Interviewer: What is the target?

Designer: A retropepsin domain-containing protein from an unclassified Rhizobacter, possibly just one domain of it. The site spans short helices and neighbouring loops.

Interviewer: The target sequence is: MSSRLSFQIVQDRPLIEVEVKPSLVFQQVFANNAPHLVPSTKQLFLVDTGATFCVIDEGLVANWRLPKNNPVIVGSGTQISAAGWRYDLSLKLQDSQGGSWIHSLVPVATVKPGHFGAEVFAGIIGMDIIKQAVFHLDGPSGSCSLTW

The starting antibody Fv, numbered sequentially along each chain, is: VH: EVQLQQSGPELVQPGASVKISCKTSGYTFTNNTMHWVKQSHGKSLEWIGGILPENGNTSYKQSFKDKATLTVDKSSSTAYMELNSLTSEDSAVYYCATQMFGYWGQGTLVTVSA VL: DILLTQSPAILSVSPGERVSFSCRASQSVSKFLHWFQQRINGSPRLLIEYASQLVSGIPSRFSGSGSGTDFTLTINSVESEDIADYYCQQFLNSPTTFGSGTKLEIK

This is the structural model for those sequences.
Amino acid sequence: MSSRLSFQIVQDRPLIEVEVKPSLVFQQVFANNAPHLVPSTKQLFLVDTGATFCVIDEGLVANWRLPKNNPVIVGSGTQISAAGWRYDLSLKLQDSQGGSWIHSLVPVATVKPGHFGAEVFAGIIGMDIIKQAVFHLDGPSGSCSLTW
Amino acid sequence: EVQLQQSGPELVQPGASVKISCKTSGYTFTNNTMHWVKQSHGKSLEWIGGILPENGNTSYKQSFKDKATLTVDKSSSTAYMELNSLTSEDSAVYYCATQMFGYWGQGTLVTVSA
Amino acid sequence: DILLTQSPAILSVSPGERVSFSCRASQSVSKFLHWFQQRINGSPRLLIEYASQLVSGIPSRFSGSGSGTDFTLTINSVESEDIADYYCQQFLNSPTTFGSGTKLEIK
Repeated sequence: MSSRLSFQIVQDRPLIEVEVKPSLVFQQVFANNAPHLVPSTKQLFLVDTGATFCVIDEGLVANWRLPKNNPVIVGSGTQISAAGWRYDLSLKLQDSQGGSWIHSLVPVATVKPGHFGAEVFAGIIGMDIIKQAVFHLDGPSGSCSLTW
Repeated sequence: EVQLQQSGPELVQPGASVKISCKTSGYTFTNNTMHWVKQSHGKSLEWIGGILPENGNTSYKQSFKDKATLTVDKSSSTAYMELNSLTSEDSAVYYCATQMFGYWGQGTLVTVSA
Repeated sequence: DILLTQSPAILSVSPGERVSFSCRASQSVSKFLHWFQQRINGSPRLLIEYASQLVSGIPSRFSGSGSGTDFTLTINSVESEDIADYYCQQFLNSPTTFGSGTKLEIK
């Protein structure tokens, strides 16, 4: 059986809401101390086939004090590279119809606060996620979907 | 700059209650667990419990479940701990601390007179 | 509860010396261990997180190592401002617990 997320182009971008939490493995460490104290944040993410890895504004998760993983250099379609720390996060992609797609352990690179400037999104869904689905973008209708 | 400012020292009689405040600034209060820690004179630190301000959910060390009550006021970014039925064994410095104990308040001395 | 035993209880050293603090857990805590400094009349200050990760703003003379049950905090050249009590903390198992502490003194 296939699952599907349906979302829209917003301001000429395929944007999807993502609920961000510590990785499921790290949530279990919190569970040993305080299972219902796991932090979360909801943000818009750009679905970007030009990105190798997922990326997030560091300011959204820095106060969680998660263990830092090896740094990575993130390339974008503009050829601008940003080096950042990686964190293992849980990403729950959501649509307005109640559909969701949960990735319990995603190595996500961070960028310095303000990297996305005035954009309405604060993170990037990269090919590490997108390649696991059929990504459909219908420019004339403004419809987007991820089917997996 | 993260700041945790605790209420001042308390001198109380046995059997009384005390409520300690921890006013915060410089970070997102609502999605960051607040912890409370006891330090008796000349002794190590002992975790009391924690509260997530977003939903008010709490977790307590078993020995403090009937002693301490943790609450928050989201509008003022302030966390509170109430200690009840005080005895001389409750005399200590009490700290608030942010998630993963990254930042600490200055401590509140509670003295329970004999 | 997981017991953290720190040794020795008191370290007395001269400025510029290398010093090491030991923390032993009663059962494995993997790398879920923090180190704190507490100066006289001060609050605890986080130095090392996750056994070995130096916290931003902490001097590079501090380092941490270990995994499982045996952990070490090291100051490679002690300075007078390092006079303090030092505590380890595990957060793998509830309740989170702190070590007995080691007092650092300067001769």

How should we read the results?

Designer: Every structure and every change in binding is computed, not measured.

Interviewer: If the starting design acquires heavy-chain Gly50 to Arg and Met100 to Trp, which way does binding move?

Designer: Sharply downward, the prediction says. Gly50 grazes target Leu37, and Met100 rests against target Phe30 and Arg65. Both replacements are much larger and may crowd the interface, but the variant has no reliable pose to inspect.

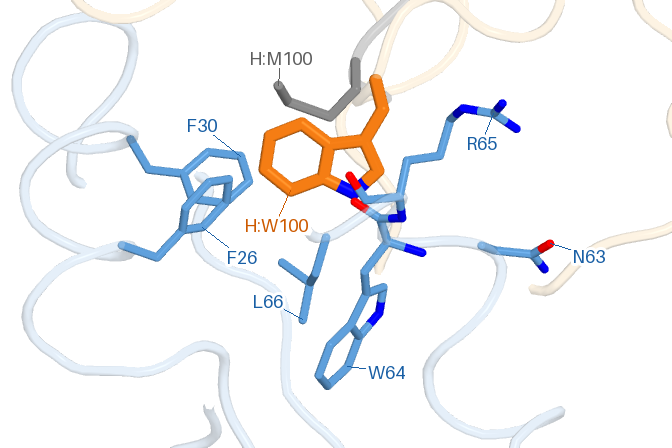
Heavy-chain Met100 to Trp, overlaid on the earlier pose near target Phe30 and Arg65, with the old side chain gray, the new orange and target residues blue. Throughout, dashed lines are the polar contacts of just the one model drawn; a bond that most other predictions lack is treated as absent in the text.

Interviewer: With heavy-chain Asn32 to Gln and Gln99 to Ser, plus light-chain Gln53 to Tyr, does binding tighten or loosen?

Designer: It is predicted to loosen greatly. Originally, heavy-chain Asn32 brushes target Asn63, Gln99 meets target Phe30, and light-chain Gln53 hydrogen-bonds to target Lys68's backbone. The variant's placement is too uncertain to blame any one mutation.

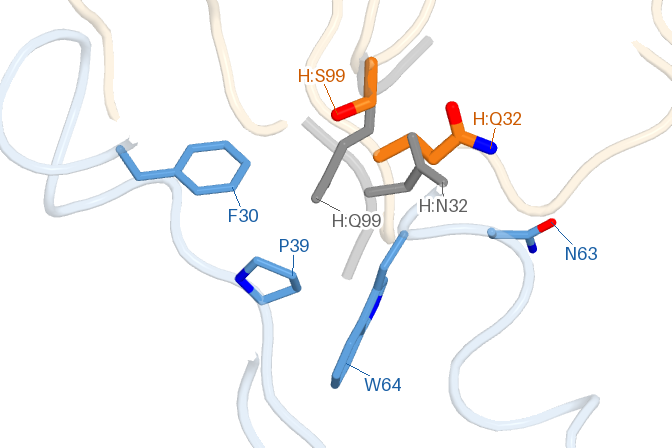
Heavy-chain Gln99 to Ser and Asn32 to Gln, near target Phe30, Asn63 and Trp64.

Interviewer: How does light-chain Phe32 to Trp, Leu92 to Ile and Asn93 to Gly fare?

Designer: Better, in the model, so all three carry forward. Trp32's larger ring keeps target Phe26 and Val29 and also reaches Pro67. Ile92 trades a backbone hydrogen bond to target Asn32 for contact with Val29, while Gly93 only skims target Asn33. Fuller coverage of this hydrophobic patch plausibly outweighs the loop's lost hydrogen bonds.

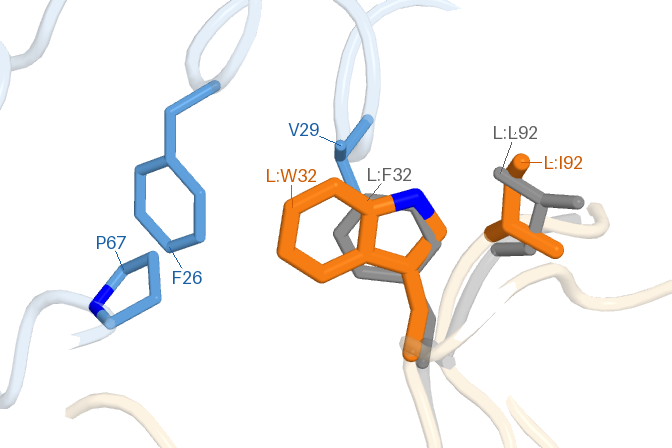
Light-chain Phe32 to Trp and Leu92 to Ile, beside target Phe26, Val29 and Pro67.

Interviewer: Is heavy-chain Gly56 to Asp with Gln99 to Ser predicted to beat the best design so far?

Designer: No, predicted comparable, so neither stays. Position 56 has no lasting contact either way. Gln99 now leans on target Trp64, whereas the shorter serine only grazes Asn63, Trp64 and Arg65. Backbone hydrogen bonds gained by the light chain may compensate.

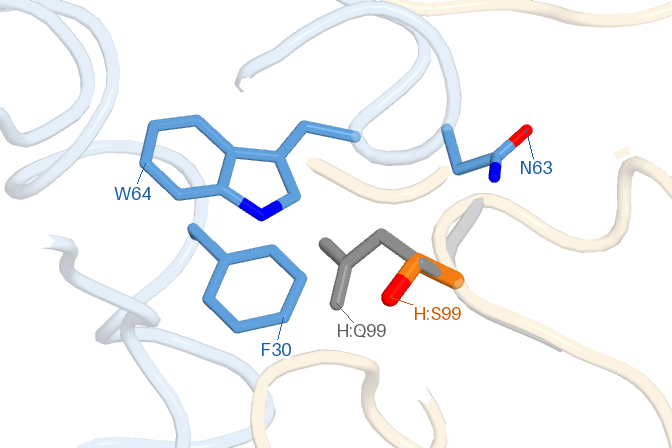
Heavy-chain Gln99 to Ser, near target Phe30, Asn63 and Trp64.

Interviewer: Should heavy-chain Thr33 to Ile and Gly56 to Asp go in?

Designer: Optional; predicted binding is about unchanged, and they are left out. Ile33 swaps threonine's hydrogen bond to target Leu37's backbone for hydrophobic contact with Phe30 and Leu37, perhaps an even trade. Asp56 stays clear of the target, and heavy-chain Asn32 loses its bond to target Asn63.

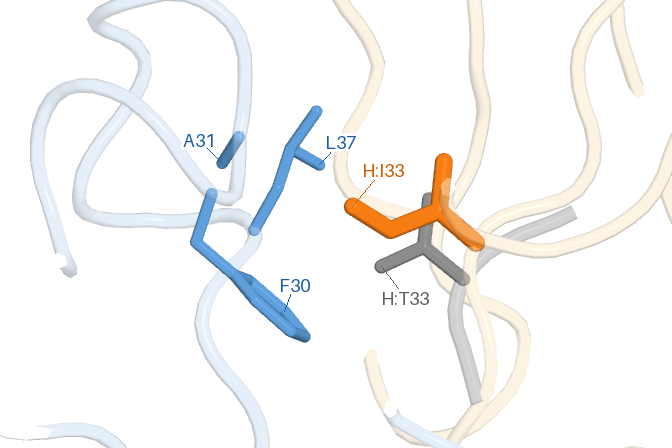
Heavy-chain Thr33 to Ile, beside target Phe30, Ala31 and Leu37.

Interviewer: Suppose we add heavy-chain Asn31 to Ser and Leu52 to Phe, with light-chain Gly93 to Ile. Where does binding go?

Designer: Far downward, by the prediction. Ser31 keeps the backbone bond to target Trp64, Phe52 still covers target Leu37 and Pro39, and Ile93 still skims target Asn33. However, heavy-chain Asn32 and Asn57 lose hydrogen bonds to the target's backbone, so the extra bulk may displace neighbours.

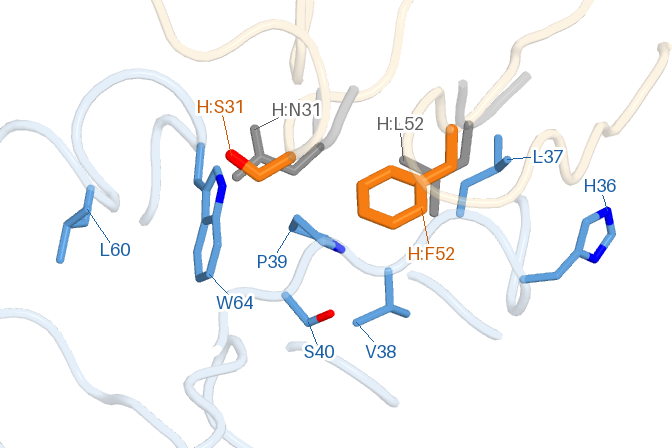
Heavy-chain Leu52 to Phe and Asn31 to Ser, near target Leu37, Pro39 and Trp64.

Interviewer: Does heavy-chain Tyr27 to Gly with Gln99 to Ser tighten or loosen binding?

Designer: It tightens in the model, and both carry forward. Gly27 gives up tyrosine's contact with target Asn63. Ser99 leaves target Trp64 and hydrogen-bonds to Asn63's backbone and to Arg65. Serine brought no gain in earlier combinations, so removing the tyrosine may be what lets it settle here.

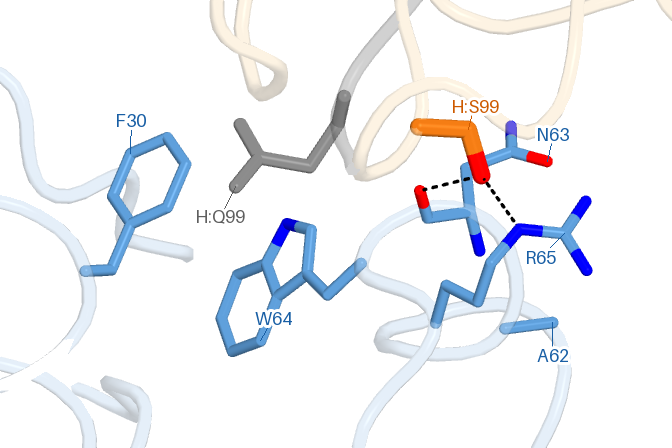
Heavy-chain Gln99 to Ser, beside target Asn63, Trp64 and Arg65.

Interviewer: How does light-chain Tyr50 to Phe with Ile92 to Leu compare?

Designer: It is predicted to fare worse. Phe50 keeps the ring against target Phe26, Leu66 and Pro67 but lacks the hydroxyl that bonds to Arg65's backbone. Leu92 exchanges contact with target Val29 for a backbone bond to target Asn32. Heavy-chain Ser99 also loses a bond to Arg65, so weaker anchoring there may contribute.

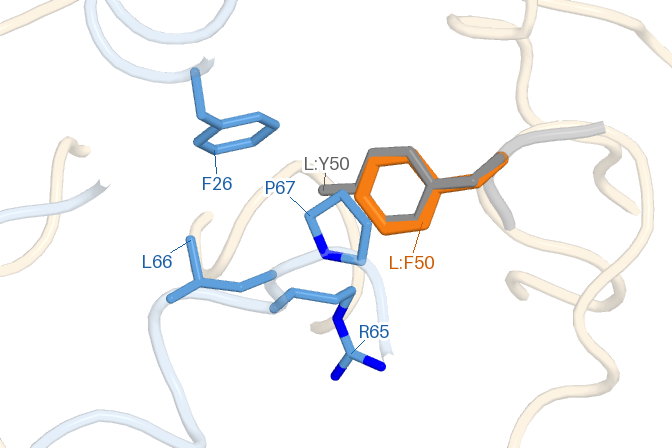
Light-chain Tyr50 to Phe, among target Phe26, Arg65, Leu66 and Pro67.

Interviewer: Is heavy-chain Ser59 to Tyr, Ser99 to Thr and Gly102 to Glu predicted to bind better?

Designer: No, predicted far worse, with no trustworthy pose. Ser59 lies against target Leu37, Ser99 bonds to target Asn63 and Arg65, and Gly102 just reaches Arg65. Every replacement adds bulk, so crowding is possible, though unconfirmed.

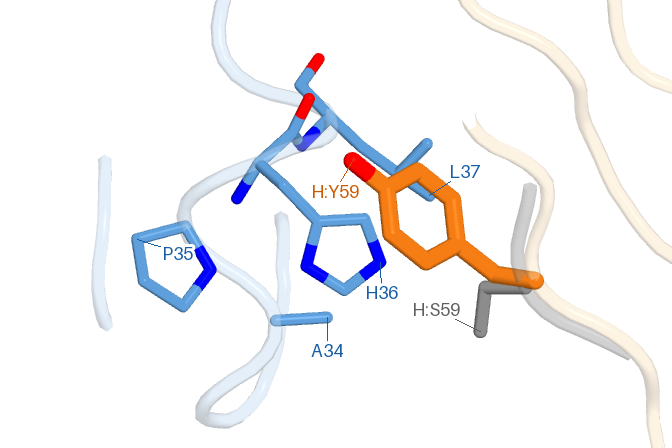
Heavy-chain Ser59 to Tyr, overlaid on the earlier pose near target His36 and Leu37.

Interviewer: Are heavy-chain Thr28 to Asn and Asn32 to Thr worth including?

Designer: Optional; predicted binding hardly moves, so they are not kept. Position 28 goes from grazing target Asn63 to bonding with it through the backbone. Thr32 preserves asparagine's contact and hydrogen bond with that same residue, suggesting either small polar side chain serves.

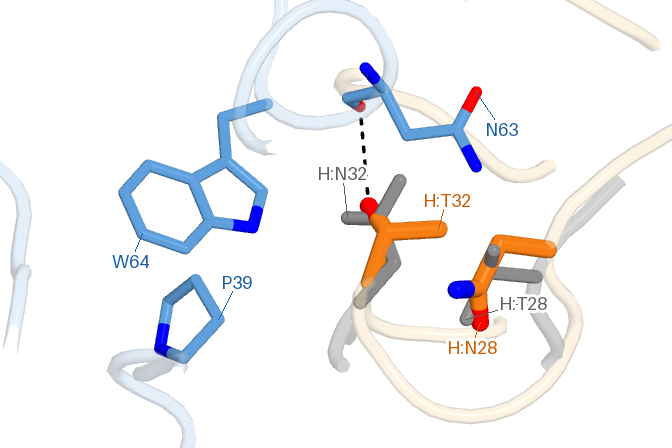
Heavy-chain Asn32 to Thr and Thr28 to Asn, near target Asn63 and Trp64.

Interviewer: Which way would heavy-chain Thr33 to Phe with light-chain Tyr50 to Ala move binding?

Designer: Steeply downward, as modelled. Thr33 touches target Phe30 and bonds to Leu37's backbone, where a ring may not fit. Alanine removes both the ring and the hydroxyl that Tyr50 presents to the target. Without a dependable pose, either could be responsible.

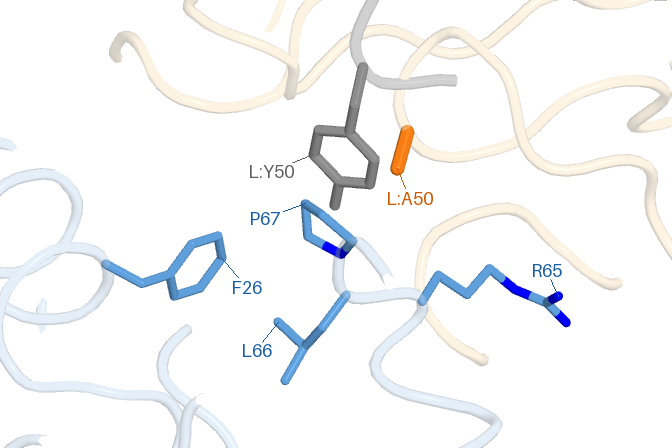
Light-chain Tyr50 to Ala, near target Phe26, Arg65, Leu66 and Pro67.

Interviewer: With heavy-chain Gly27 to Asp and light-chain Trp32 to Phe, is binding tighter or looser?

Designer: Looser, the model suggests. Position 27 remains away from the target. Phe32 keeps target Phe26 and Val29 but falls short of Pro67, and heavy-chain Met100 loses target Phe26. That fits a preference for the larger ring, although aspartate could contribute.

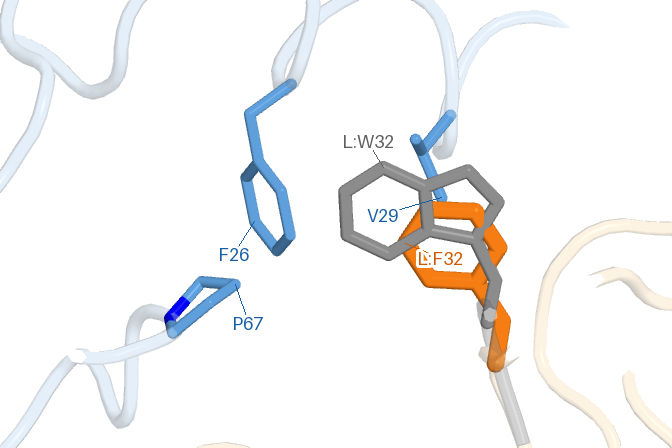
Light-chain Trp32 to Phe, beside target Phe26, Val29 and Pro67.

Interviewer: How does heavy-chain Leu52 to Val with Tyr103 to Arg fare?

Designer: Far worse, by prediction. The shorter Val52 holds target Leu37 but loses Pro39. Tyr103 brushes target Asn63 and Arg65, whereas Arg103 makes no stable contact, perhaps repelled by Arg65. Heavy-chain Asn32 and Ser99 also lose hydrogen bonds in that region.

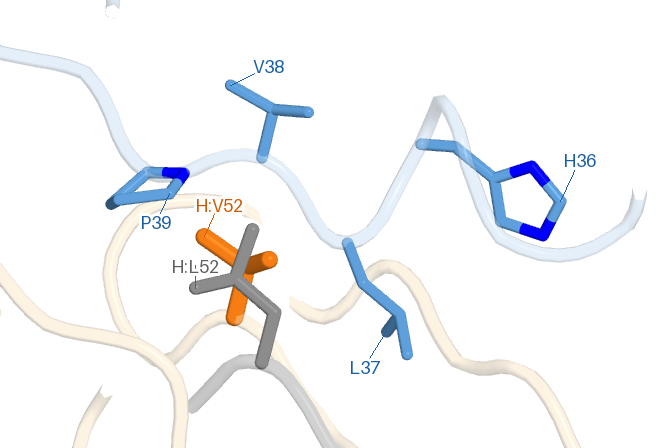
Heavy-chain Leu52 to Val, near target Leu37 and Pro39.

Interviewer: Does heavy-chain Ser99 to Tyr with Met100 to Val make a better predicted binder?

Designer: No, a much worse one. Tyr99 lies against target Asn63 and keeps its backbone bond to Arg65, but serine's side-chain bonds disappear. Val100 retains target Phe30 and Arg65 while losing Phe26, probably because it lacks methionine's reach.

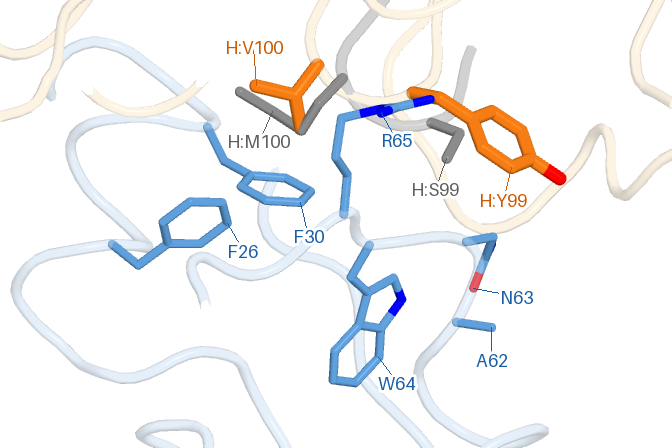
Heavy-chain Met100 to Val and Ser99 to Tyr, near target Phe26, Phe30, Asn63 and Arg65.

Interviewer: Should heavy-chain Thr33 to Ile and Gly56 to Asp go into the present design?

Designer: Yes; this time they are predicted to boost binding, and both carry forward. Ile33 again forfeits the bond to target Leu37's backbone, but now contacts Ala31 as well as Phe30 and Leu37. Asp56 remains out of contact. The pair was neutral before heavy-chain Gly27 and Ser99 arrived, so those may allow a snugger hydrophobic fit.

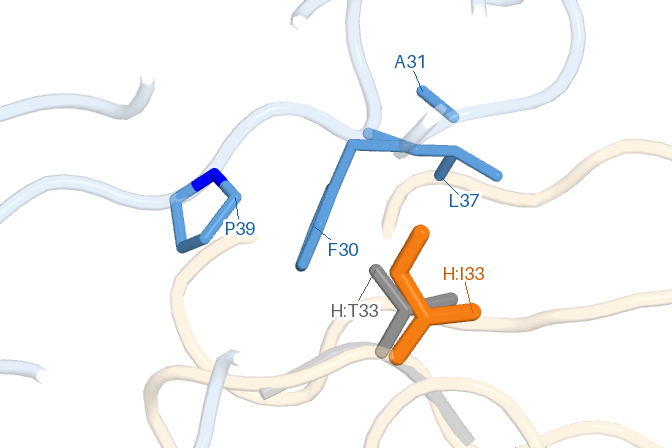
Heavy-chain Thr33 to Ile, among target Phe30, Ala31, Leu37 and Pro39.

Interviewer: If that design acquires heavy-chain Ser99 to Tyr and Met100 to Val, where does binding head?

Designer: Far downward again, in the prediction. Here valine matches methionine's contacts with target Phe30 and Arg65, while Tyr99 again loses serine's side-chain bonds to target Asn63 and Arg65. That repeated loss is the likelier explanation, though the mutations are never separated.

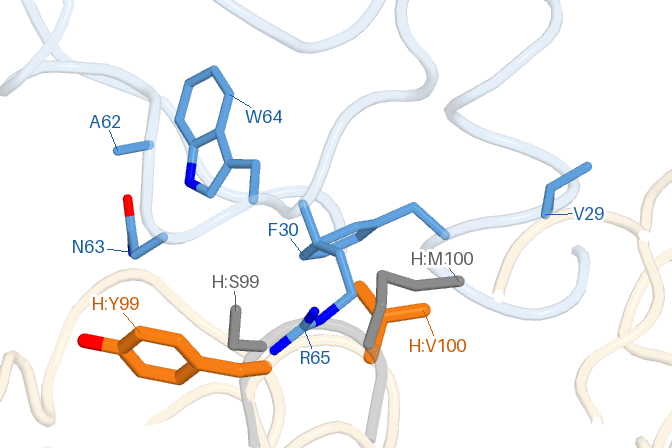
Heavy-chain Met100 to Val and Ser99 to Tyr, near target Phe30, Asn63 and Arg65.

Interviewer: Does heavy-chain Thr58 to Tyr with Tyr103 to Trp tighten or loosen binding?

Designer: It loosens considerably, as computed. Tyr58 loses the backbone bond to target His36, only skimming it and Leu37. Position 103 goes from brushing target Arg65 to resting on Asn63. Heavy-chain Asn55 and Ser99 lose bonds to target His36 and Arg65 respectively, suggesting the larger rings disturb both regions.

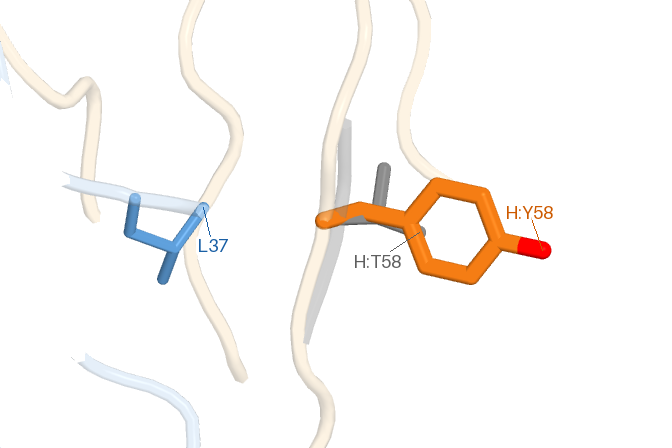
Heavy-chain Thr58 to Tyr, near target Leu37.

Interviewer: Which design comes out best overall?

Designer: The one from round fifteen, predicted to bind far better than the start, with a confidently modelled interface. It carries heavy-chain Gly27, Ile33, Asp56 and Ser99, and light-chain Trp32, Ile92 and Gly93.

Its sequence is: VH: EVQLQQSGPELVQPGASVKISCKTSGGTFTNNIMHWVKQSHGKSLEWIGGILPENDNTSYKQSFKDKATLTVDKSSSTAYMELNSLTSEDSAVYYCATSMFGYWGQGTLVTVSA VL: DILLTQSPAILSVSPGERVSFSCRASQSVSKWLHWFQQRINGSPRLLIEYASQLVSGIPSRFSGSGSGTDFTLTINSVESEDIADYYCQQFIGSPTTFGSGTKLEIK

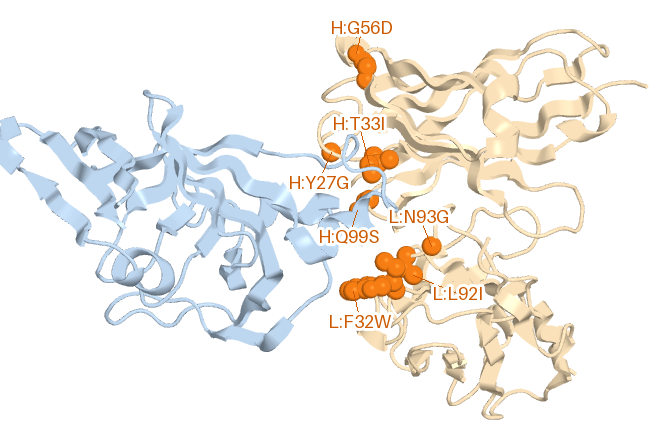
The final complex, with the target pale blue, the binder pale orange and side chains that differ from the start as orange spheres.

Interviewer: What does this target want from a binder?

Designer: The predictions favor large aromatics over target Phe26, Val29 and Pro67: light-chain Trp32 and Tyr50, whose hydroxyl also reaches target Arg65's backbone. Around target Phe30, Leu37 and Pro39, they favor medium-sized hydrophobic side chains, namely heavy-chain Ile33, Leu52 and Met100.

Target Asn63 and Arg65 seem to suit small polar partners: heavy-chain Ser99, alongside Gly27, and asparagine or threonine at heavy-chain 32. The best design also keeps light-chain Glu49 salt-bridged to target Arg65 and Lys68, and heavy-chain Asn55, Asn57 and Thr58 hydrogen-bonded to target His36.

The predictions discourage combinations that add bulk at heavy-chain 50, 52, 58, 59 or 99, replace heavy-chain Tyr103, or trim light-chain Trp32 or Tyr50. Because every round combines mutations, these preferences are inferences, and they can depend on the rest of the design.